Sequence variants of a minibinder against a Streptomyces hemerythrin domain-containing protein

The target is a hemerythrin domain-containing protein from Streptomyces.

Target sequence: MPTTDAIVMLREGHKEIRRLIRSYRADRDPGVVEKFLRALTVYMHIEREGMYPRVSVLAPETELTIVAFREEHHIAEVLAAELLDMRPEEIAFDAKTSLLMDIVERHMDAEDHQWFPQVRASVGRKELREIGAWMTKLAERAPQRPRRPDRQRMWDAVAA

Starting minibinder: MKKLIDIIYFKLFSEYHLYRFKFVLRILKKYGKKSKYYRKQFLKQLKKYKNDFFDAVDDFLKR

A model of the two together, with the target as the first chain:
């Protein structure tokens, strides 16, 4: 039996990502951005492949929230992929990093304060531990670089 | 430098929020007529995105 449930695991991931965000805001170190993007990639992977699909079945009353979170992941992946193609010296690098970090922070806040309580109300401890065990396996094999979405710019949908 | 970075940030921020609005409008158009429950929930989500946008504009103006 796994020793950590999925929500505890994700909250630990949130703490690490928040630490990296604070570090970047203090020092503007591009090396922190690399660490942040790697942590973000693993975090989004275990949610997309582990947490979200299972909770969609076990707590369907939260489905609209999960739909919104999946779209927030898509936006984050677009920005993350664009950052990988940029040099840190480019004027837009800091602006794009700052926006991505703001989006991710709001996403994590919504999970911590709104979604996770709803999930705990509907999904039992045993099921959360099973999801946690699966997410541990997913993390071990997670990509270390962001996905590149099929449509690469979020504003492309705006222009169409 | 700081001013230019803030302008670039706000441009990207505007694109992000416009994308969020368009996404919800597409889903509402595609599924909202088919289900009163989904129509109601997507309208709530659209209102939330509007409020998020105005909150973020307020935060930007305090910079």
């Amino acid at each position: 039996m796994p020793t950590t449930d999925a929500i505890v695991m994700l909250r630990e991931g949130h703490k690490e990502i928040r630490r990296l965000i604070r570090s970047y805001r203090a020092d503007r170190d591009p090396g922190v951005v690399e660490k942040f993007l790697r942590a973000l990639t693993v975090y989004m992977h275990i949610e997309r492949e582990g947490m979200y699909p299972r909770v969609s079945v076990l707590a369907p009353e939260t489905e609209l929230t999960i739909v919104a979170f999946r779209e927030e992941h898509h936006i984050a992946e677009v920005l993350a992929a664009e950052l990988l193609d940029m040099r840190p010296e480019e004027i837009a690098f800091d602006a794009k990093t700052s926006l991505l970090m703001d989006i991710v922070e709001r996403h994590m806040d919504a999970e911590d304060h709104q979604w996770f309580p709803q999930v705990r109300a509907s999904v039992g401890r045993k099921e959360l531990r099973e999801i946690g065990a699966w997410m541990t396996k997913l993390a071990e094999r997670a990509p270390q670089r962001p996905r590149r979405p099929d449509r690469q710019r979020m504003w492309d949908a705006v222009a169409a | 430098m700081k001013k230019l970075i803030d302008i670039i940030y706000f441009k990207l921020f505007s694109e992000y929020h416009l994308y969020r609005f368009k996404f919800v409008l597409r889903i509402l158009k595609k599924y909202g007529k088919k289900s009163k429950y989904y129509r109601k929930q997507f309208l709530k989500q659209l209102k939330k995105y509007k409020n998020d946008f105005f909150d973020a504009v307020d935060d930007f103006l305090k910079r």

All structures and outcomes below come from structure prediction rather than measurement, so real binding may differ.

Trial 1 makes the swaps Ile5Val+Lys22Glu in the binder's first helix, and predicted binding is essentially unchanged. Valine is a carbon shorter than isoleucine but still reaches the target's Ile91 and Ala95. Lys22 rests against target Val158 and hydrogen bonds to its backbone, whereas glutamate only grazes target Trp155. The binder's Tyr16 also loses touch with target Met154. Together these changes seem to cost little, and the starting design remains the parent sequence.

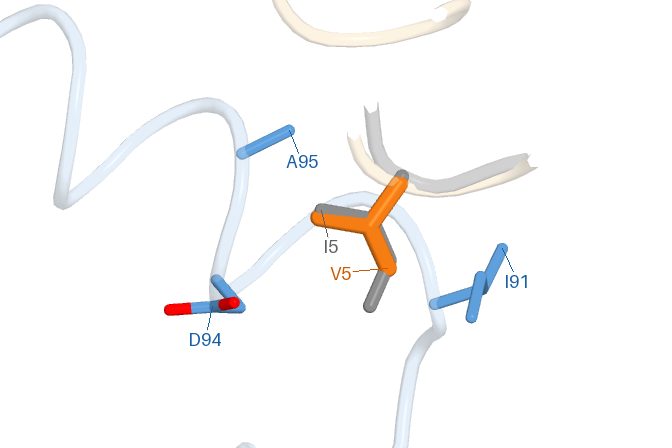
Ile5Val is shown with the old side chain in gray, the new one in orange, and target residues Ile91, Asp94 and Ala95 in blue. The close-ups each come from a single predicted structure, whose polar contacts are dashed; the text counts only contacts that most of the models share.

Trial 2, Tyr16Val, makes predicted binding much stronger. From the middle of the first helix, the tyrosine contacts a hydrophobic patch formed by the target's Ile75, Leu99, Ile103 and Met154. Valine keeps only the two isoleucines. Elsewhere, the binder's Lys22 and Tyr37 gain hydrogen bonds to the target backbone at Ala160 and Glu61, respectively, and its Gln45 meets target Ala68. The binder gives up Glu15's salt bridge to target Arg153, along with Leu12's packing against target Ala95 and Lys22's against target Val158. A smaller side chain probably lets both helices settle into a better position. This variant becomes the parent sequence.

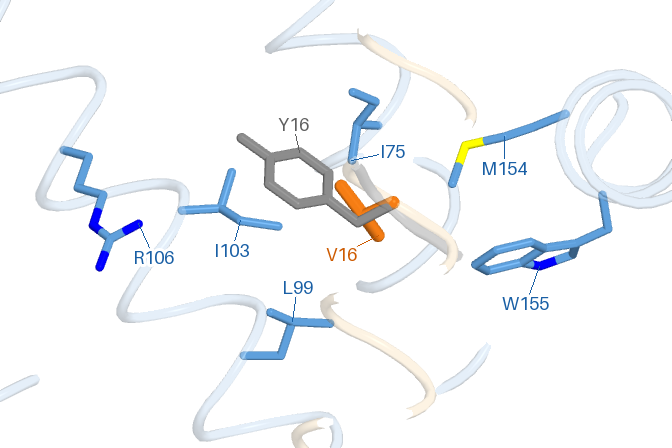
Tyr16Val is shown among target residues Ile75, Leu99, Ile103, Arg106, Met154 and Trp155.

Trial 3 combines Phe13Met+Tyr38Lys, and predicted binding is much weaker. In the parent sequence, Phe13 on the first helix lies against target Leu99, and Tyr38 on the second lies against target Leu64. With both rings gone, the binder cannot be placed reliably, so there are no new contacts to interpret. This trial alone cannot divide the loss between the two swaps.

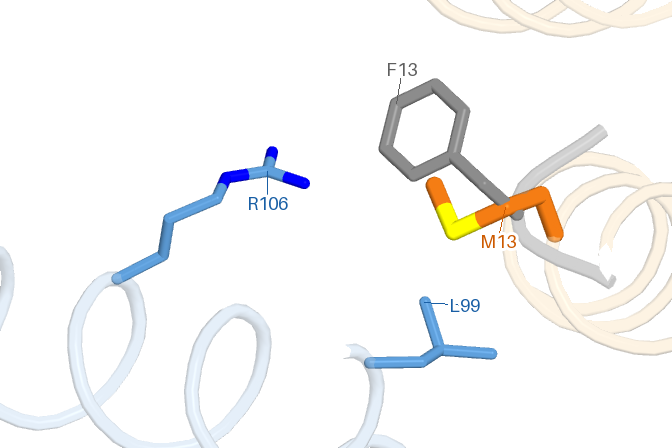
Phe13Met appears beside the target's Leu99 and Arg106.

Trial 4 takes Phe13Met alone, and again predicted binding is far weaker. This one swap is enough to leave the binding mode uncertain. Methionine is hydrophobic too, so the contact with target Leu99 appears to need more than a greasy side chain, perhaps the breadth and rigidity of a ring. Phe13 stays.

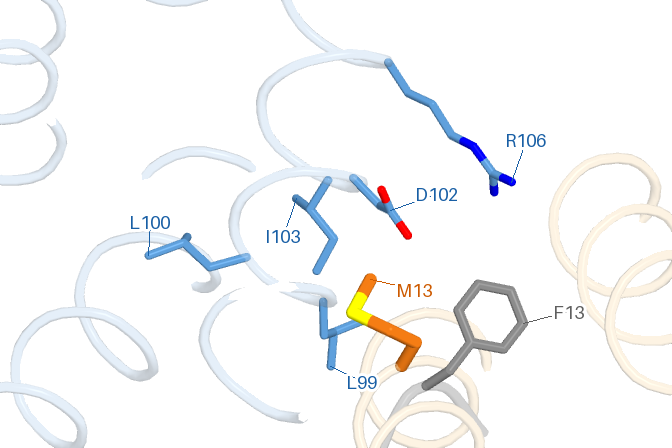
Phe13Met, laid onto the parent sequence's pose, is shown with target Leu99, Leu100, Asp102, Ile103 and Arg106.

In trial 5, Ile27Leu gives much weaker predicted binding. Ile27, late in the binder's first helix, has no consistent contact with the target, yet the leucine variant has no dependable docked position. The two side chains differ only in where they branch, and the contacts do not explain the result. The swap is not kept.

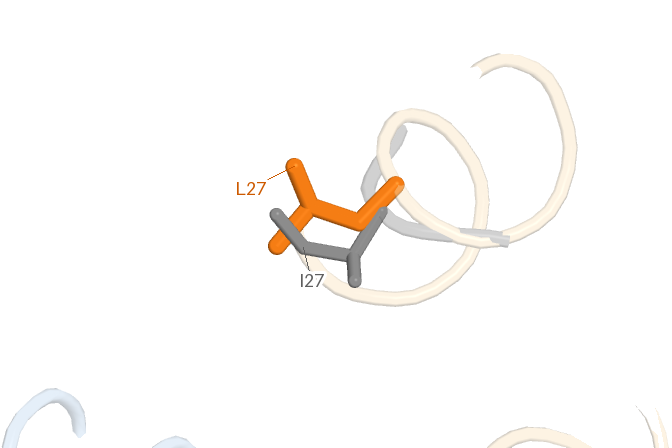
Ile27Leu is laid onto the parent sequence's pose, with no target residue near enough to draw.

Trial 6 puts Tyr37Lys into the second helix, leaving predicted binding about the same. The tyrosine's hydrogen bond to the backbone of target Glu61 disappears, and lysine finds no lasting partner. Meanwhile, the binder's Phe23 gains contact with target Ala68, and its Arg26 forms a salt bridge with target Glu71. The gains may offset the loss, or the hydrogen bond may contribute little. The parent sequence retains Tyr37.

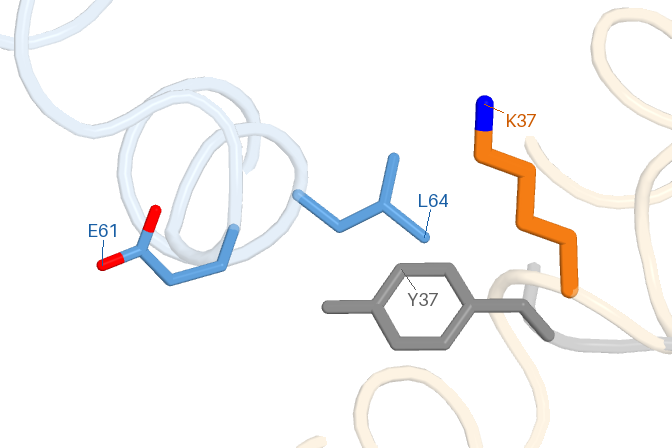
Tyr37Lys is shown next to target Glu61 and Leu64.

Trial 7 is Phe23Arg, and predicted binding weakens sharply. Phe23, in the binder's first helix, leans on target Glu71. An arginine might seem a natural partner for that acid, but the variant yields no trustworthy arrangement of the complex. The ring probably supplies a flat, nonpolar packing surface that a flexible, charged chain cannot replace, even with an opposite charge nearby. Phe23 is retained.

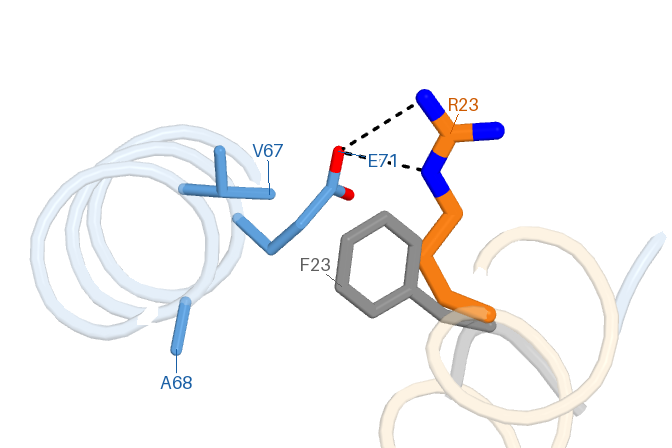
Phe23Arg is drawn with the target's Val67, Ala68 and Glu71.

With Glu15Leu in trial 8, predicted binding holds level. Glutamate at this first-helix position touches the target's Trp155 and Val158, and leucine touches the same pair. The glutamate's methylene groups may already provide what little packing the site needs, leaving nothing for a more hydrophobic residue to add. The parent sequence is unchanged.

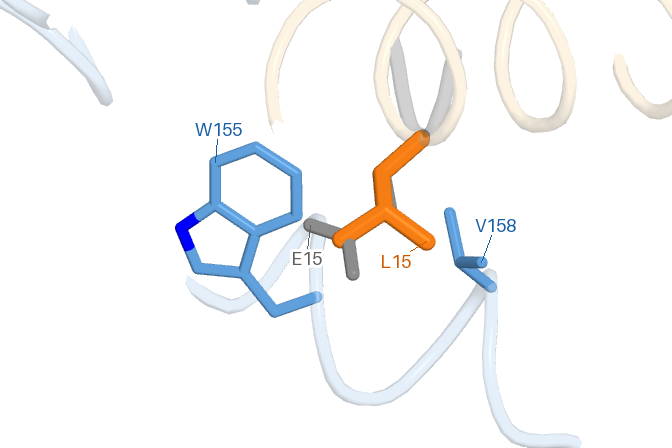
Glu15Leu is shown alongside target Trp155 and Val158.

Trial 9, Val16Ile, makes no appreciable difference to predicted binding. Valine contacts the target's Ile75 and Ile103, while isoleucine keeps Ile75 and trades Ile103 for the target's Met154 and Trp155. The patch seems to accommodate either branched aliphatic residue, both being much less bulky than tyrosine. Valine carries forward.

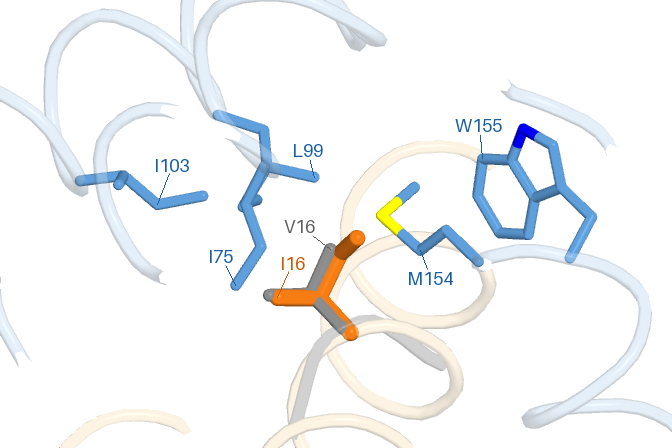
Val16Ile sits among target residues Ile75, Leu99, Ile103, Met154 and Trp155.

Trial 10 introduces Phe42Ile in the second helix, and predicted binding becomes much stronger. Both side chains contact target Leu64, and the new interactions arise on the binder's other helix, where Phe23 reaches target Ala68 and Arg26 forms a salt bridge with target Glu71. Removing bulk at position 42 may let the binder seat more closely. The same two contacts appeared with Tyr37Lys without a net benefit, however, so they may be only part of the explanation. Ile42 joins Val16 in the parent sequence.

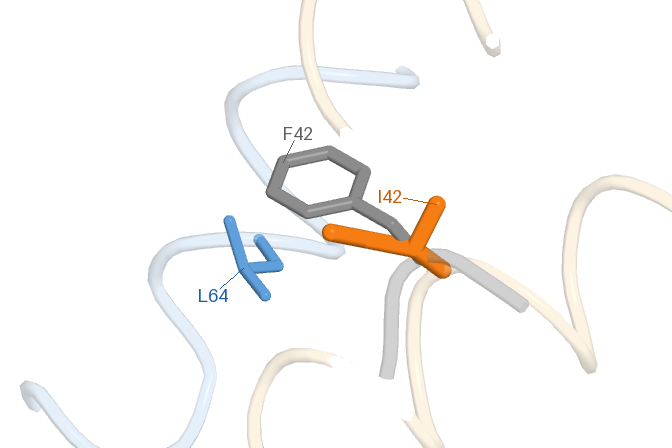
Phe42Ile is shown against the target's Leu64.

In trial 11, Arg26Lys weakens predicted binding. The positive charge at this first-helix position is preserved, but the salt bridge to target Glu71 is lost and lysine makes no stable contact in its place. Arginine reaches farther and can offer a carboxylate two hydrogen bonds at once, which plausibly suits this gap better. Arg26 stays.

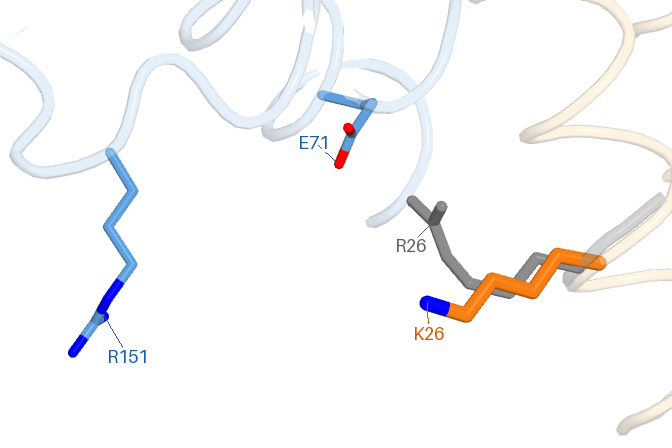
Arg26Lys appears with target Glu71 and Arg151.

Trial 12 applies Phe13Met+Tyr38Lys to the parent sequence that now carries Ile42, and predicted binding is far weaker. The rings that meet target Leu99 and Leu64 are removed, and the binder's placement again becomes unreliable. Whatever Ile42 contributes, it does not make up for this pair of swaps, and neither is adopted.

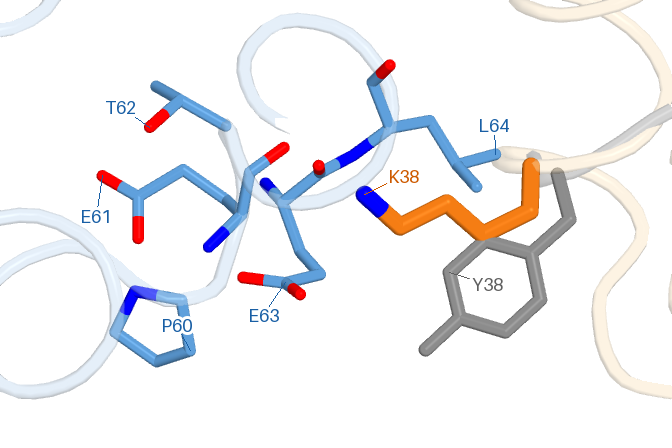
Tyr38Lys, laid onto the parent sequence's pose, is shown with target Pro60, Glu61, Thr62, Glu63 and Leu64.

Trial 13 pairs Ile27Leu+Asp52Asn, giving stronger predicted binding. Binder residue 27 only brushes target Val67, whether it is isoleucine or leucine. On the second helix, Asn52 keeps the aspartate's contact with target Arg106 but loses the salt bridge, so the contacts offer no clear reason for the gain. Ile27Leu alone was very unfavorable in trial 5, but that was in a different parent sequence, and neither swap can be credited separately here. Both are carried forward.

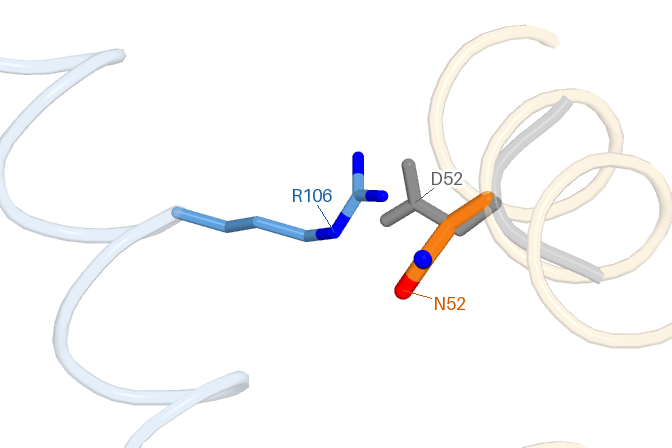
Asp52Asn is shown beside the target's Arg106.

Trial 14, Tyr49Phe, leaves predicted binding much weaker. Tyr49 on the binder's second helix both lies against target Glu72 and hydrogen bonds to it. Phenylalanine lacks only the hydroxyl, yet keeps no persistent target contact. The salt bridge from binder Arg20 to the same glutamate also goes, as does the contact between binder Gln45 and target Ala68. The hydroxyl seems to anchor a polar network that ties both helices to one target residue. Tyr49 is kept.

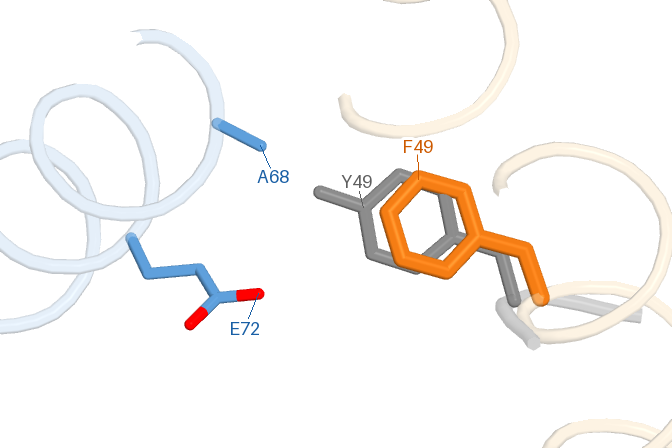
Tyr49Phe is drawn with target Ala68 and Glu72.

Trial 15 returns to the starting residue with Val16Tyr, and predicted binding is far weaker. In the current parent sequence, valine touches the target's Ile75, Ile103 and Met154, while the larger tyrosine touches only the isoleucines. Binder residues Tyr9, Gln41 and Gln45 also lose their packing against target Asp102, Leu64 and Ala68, respectively. Such scattered losses support the idea that a large ring here shifts the whole binder. Val16 remains.

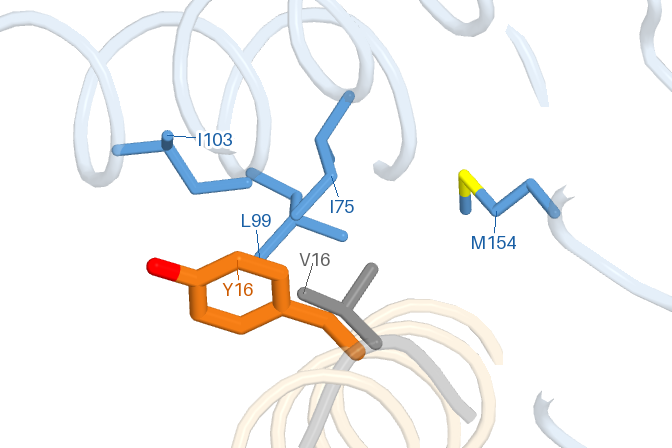
Val16Tyr is shown among the target's Ile75, Leu99, Ile103 and Met154.

Trial 16 tests Glu15Leu in the current parent sequence, and predicted binding is about the same. Leucine keeps the glutamate's contact with target Trp155 but drops the one with target Val158. As in trial 8, added hydrophobicity at this position brings no evident benefit, and Glu15 stays.

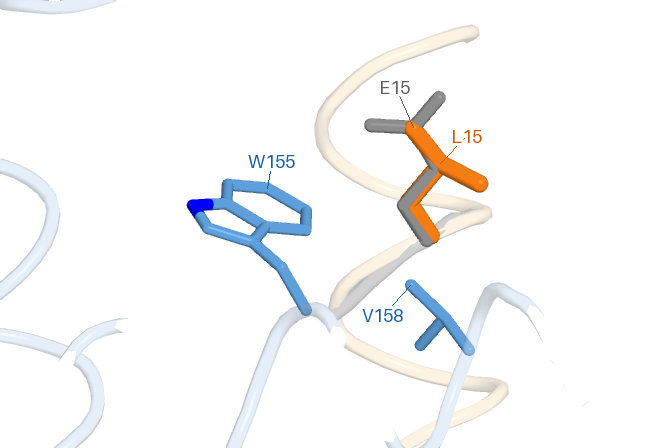
Glu15Leu appears next to the target's Trp155 and Val158.

In trial 17, Tyr38Ile+Asn52Leu makes predicted binding much weaker. Both positions lie on the binder's second helix, where Tyr38 meets target Leu64 and Asn52 meets target Arg106. The variant cannot be docked with any certainty. Losing the aromatic ring could be responsible, as could putting a nonpolar side chain beside an arginine, but the paired swaps do not separate these possibilities. Neither is kept.

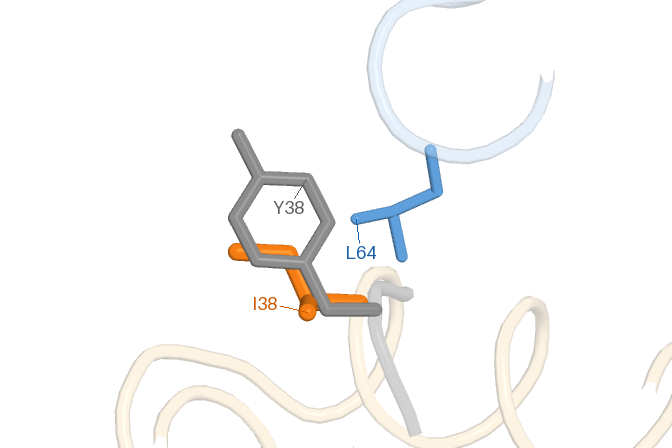
Tyr38Ile, laid onto the parent sequence's pose, is shown with target Leu64.

Trial 18 makes the swap Tyr38Phe, and predicted binding is weaker. The ring still rests on target Leu64. The binder's Leu12 and Val16 gain contact with target Trp155, and its Asn52 gains a hydrogen bond to target Arg106. At target Glu72, however, both the salt bridge from binder Arg20 and the packing from binder Tyr49 are lost. As in trial 14, disturbing that site may be what matters, though it is unclear how the missing hydroxyl brings this about. The parent sequence keeps Tyr38.

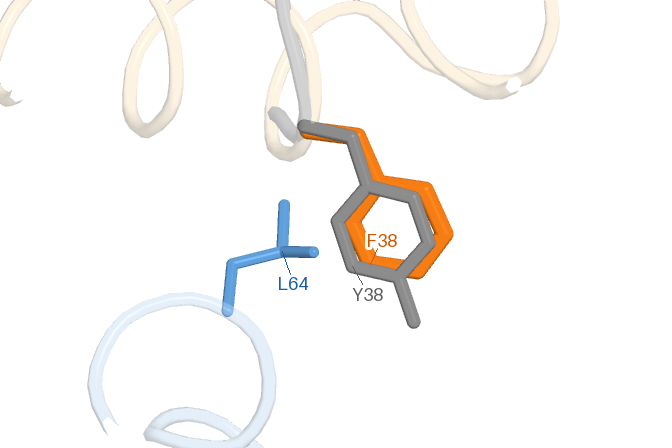
Tyr38Phe is shown beside the target's Leu64.

Trial 19 reverses a charge with Glu15Lys, and predicted binding stays level. Lysine contacts the target's Trp155 and Val158 just as glutamate does. With acidic, basic and aliphatic residues all faring alike, this position seems to provide modest packing that is indifferent to charge. Glu15 is retained.

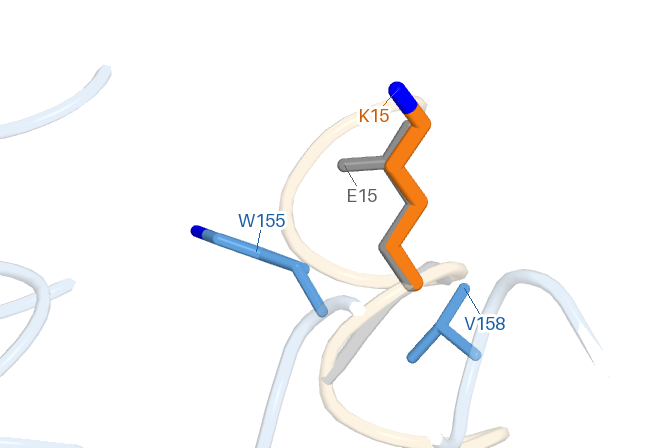
Glu15Lys is drawn with target Trp155 and Val158.

The best design of the series is the one from trial 13. It carries Tyr16Val+Ile27Leu+Phe42Ile+Asp52Asn, its interface is modelled with confidence, and its predicted binding is much stronger than that of the starting design.

Final sequence: MKKLIDIIYFKLFSEVHLYRFKFVLRLLKKYGKKSKYYRKQILKQLKKYKNNFFDAVDDFLKR

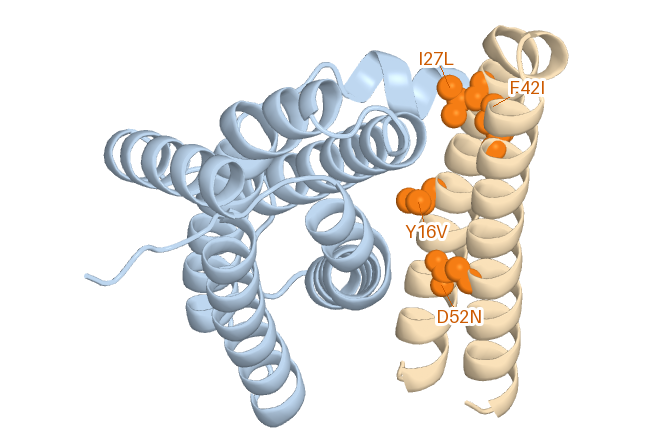
The whole final complex is shown with the target in pale blue, the binder in pale orange, and the side chains that differ from the start as orange spheres.

Against this target, the predictions favor hydrophobic side chains of the appropriate size at each site. Binder position 16 does best with a compact valine or isoleucine against the patch around target Ile75, and position 42 does better with isoleucine than phenylalanine against target Leu64. Rings are preferred at other binder positions: Phe13 against target Leu99, Phe23 against target Val67, Ala68 and Glu71, and Tyr38, with its hydroxyl, beside target Leu64. The binder's Ile8, Tyr9 and Tyr19 also lie in the modelled interface, but no trial tests their importance.

Among polar contacts, the predictions favor those to two neighboring target glutamates, with binder Arg26 reaching Glu71, and binder Tyr49 and Arg20 sharing Glu72. The binder's Leu27 and Asn52 are supported only as a pair, while its positions 5, 15, 22 and 37 tolerate the swaps tried. The changes to avoid, judging by predicted binding, are bulky aromatics at binder positions 16 and 42, flexible chains in place of the rings at 13 and 23, lysine in place of Arg26, and removal of the hydroxyl from Tyr38 or especially Tyr49.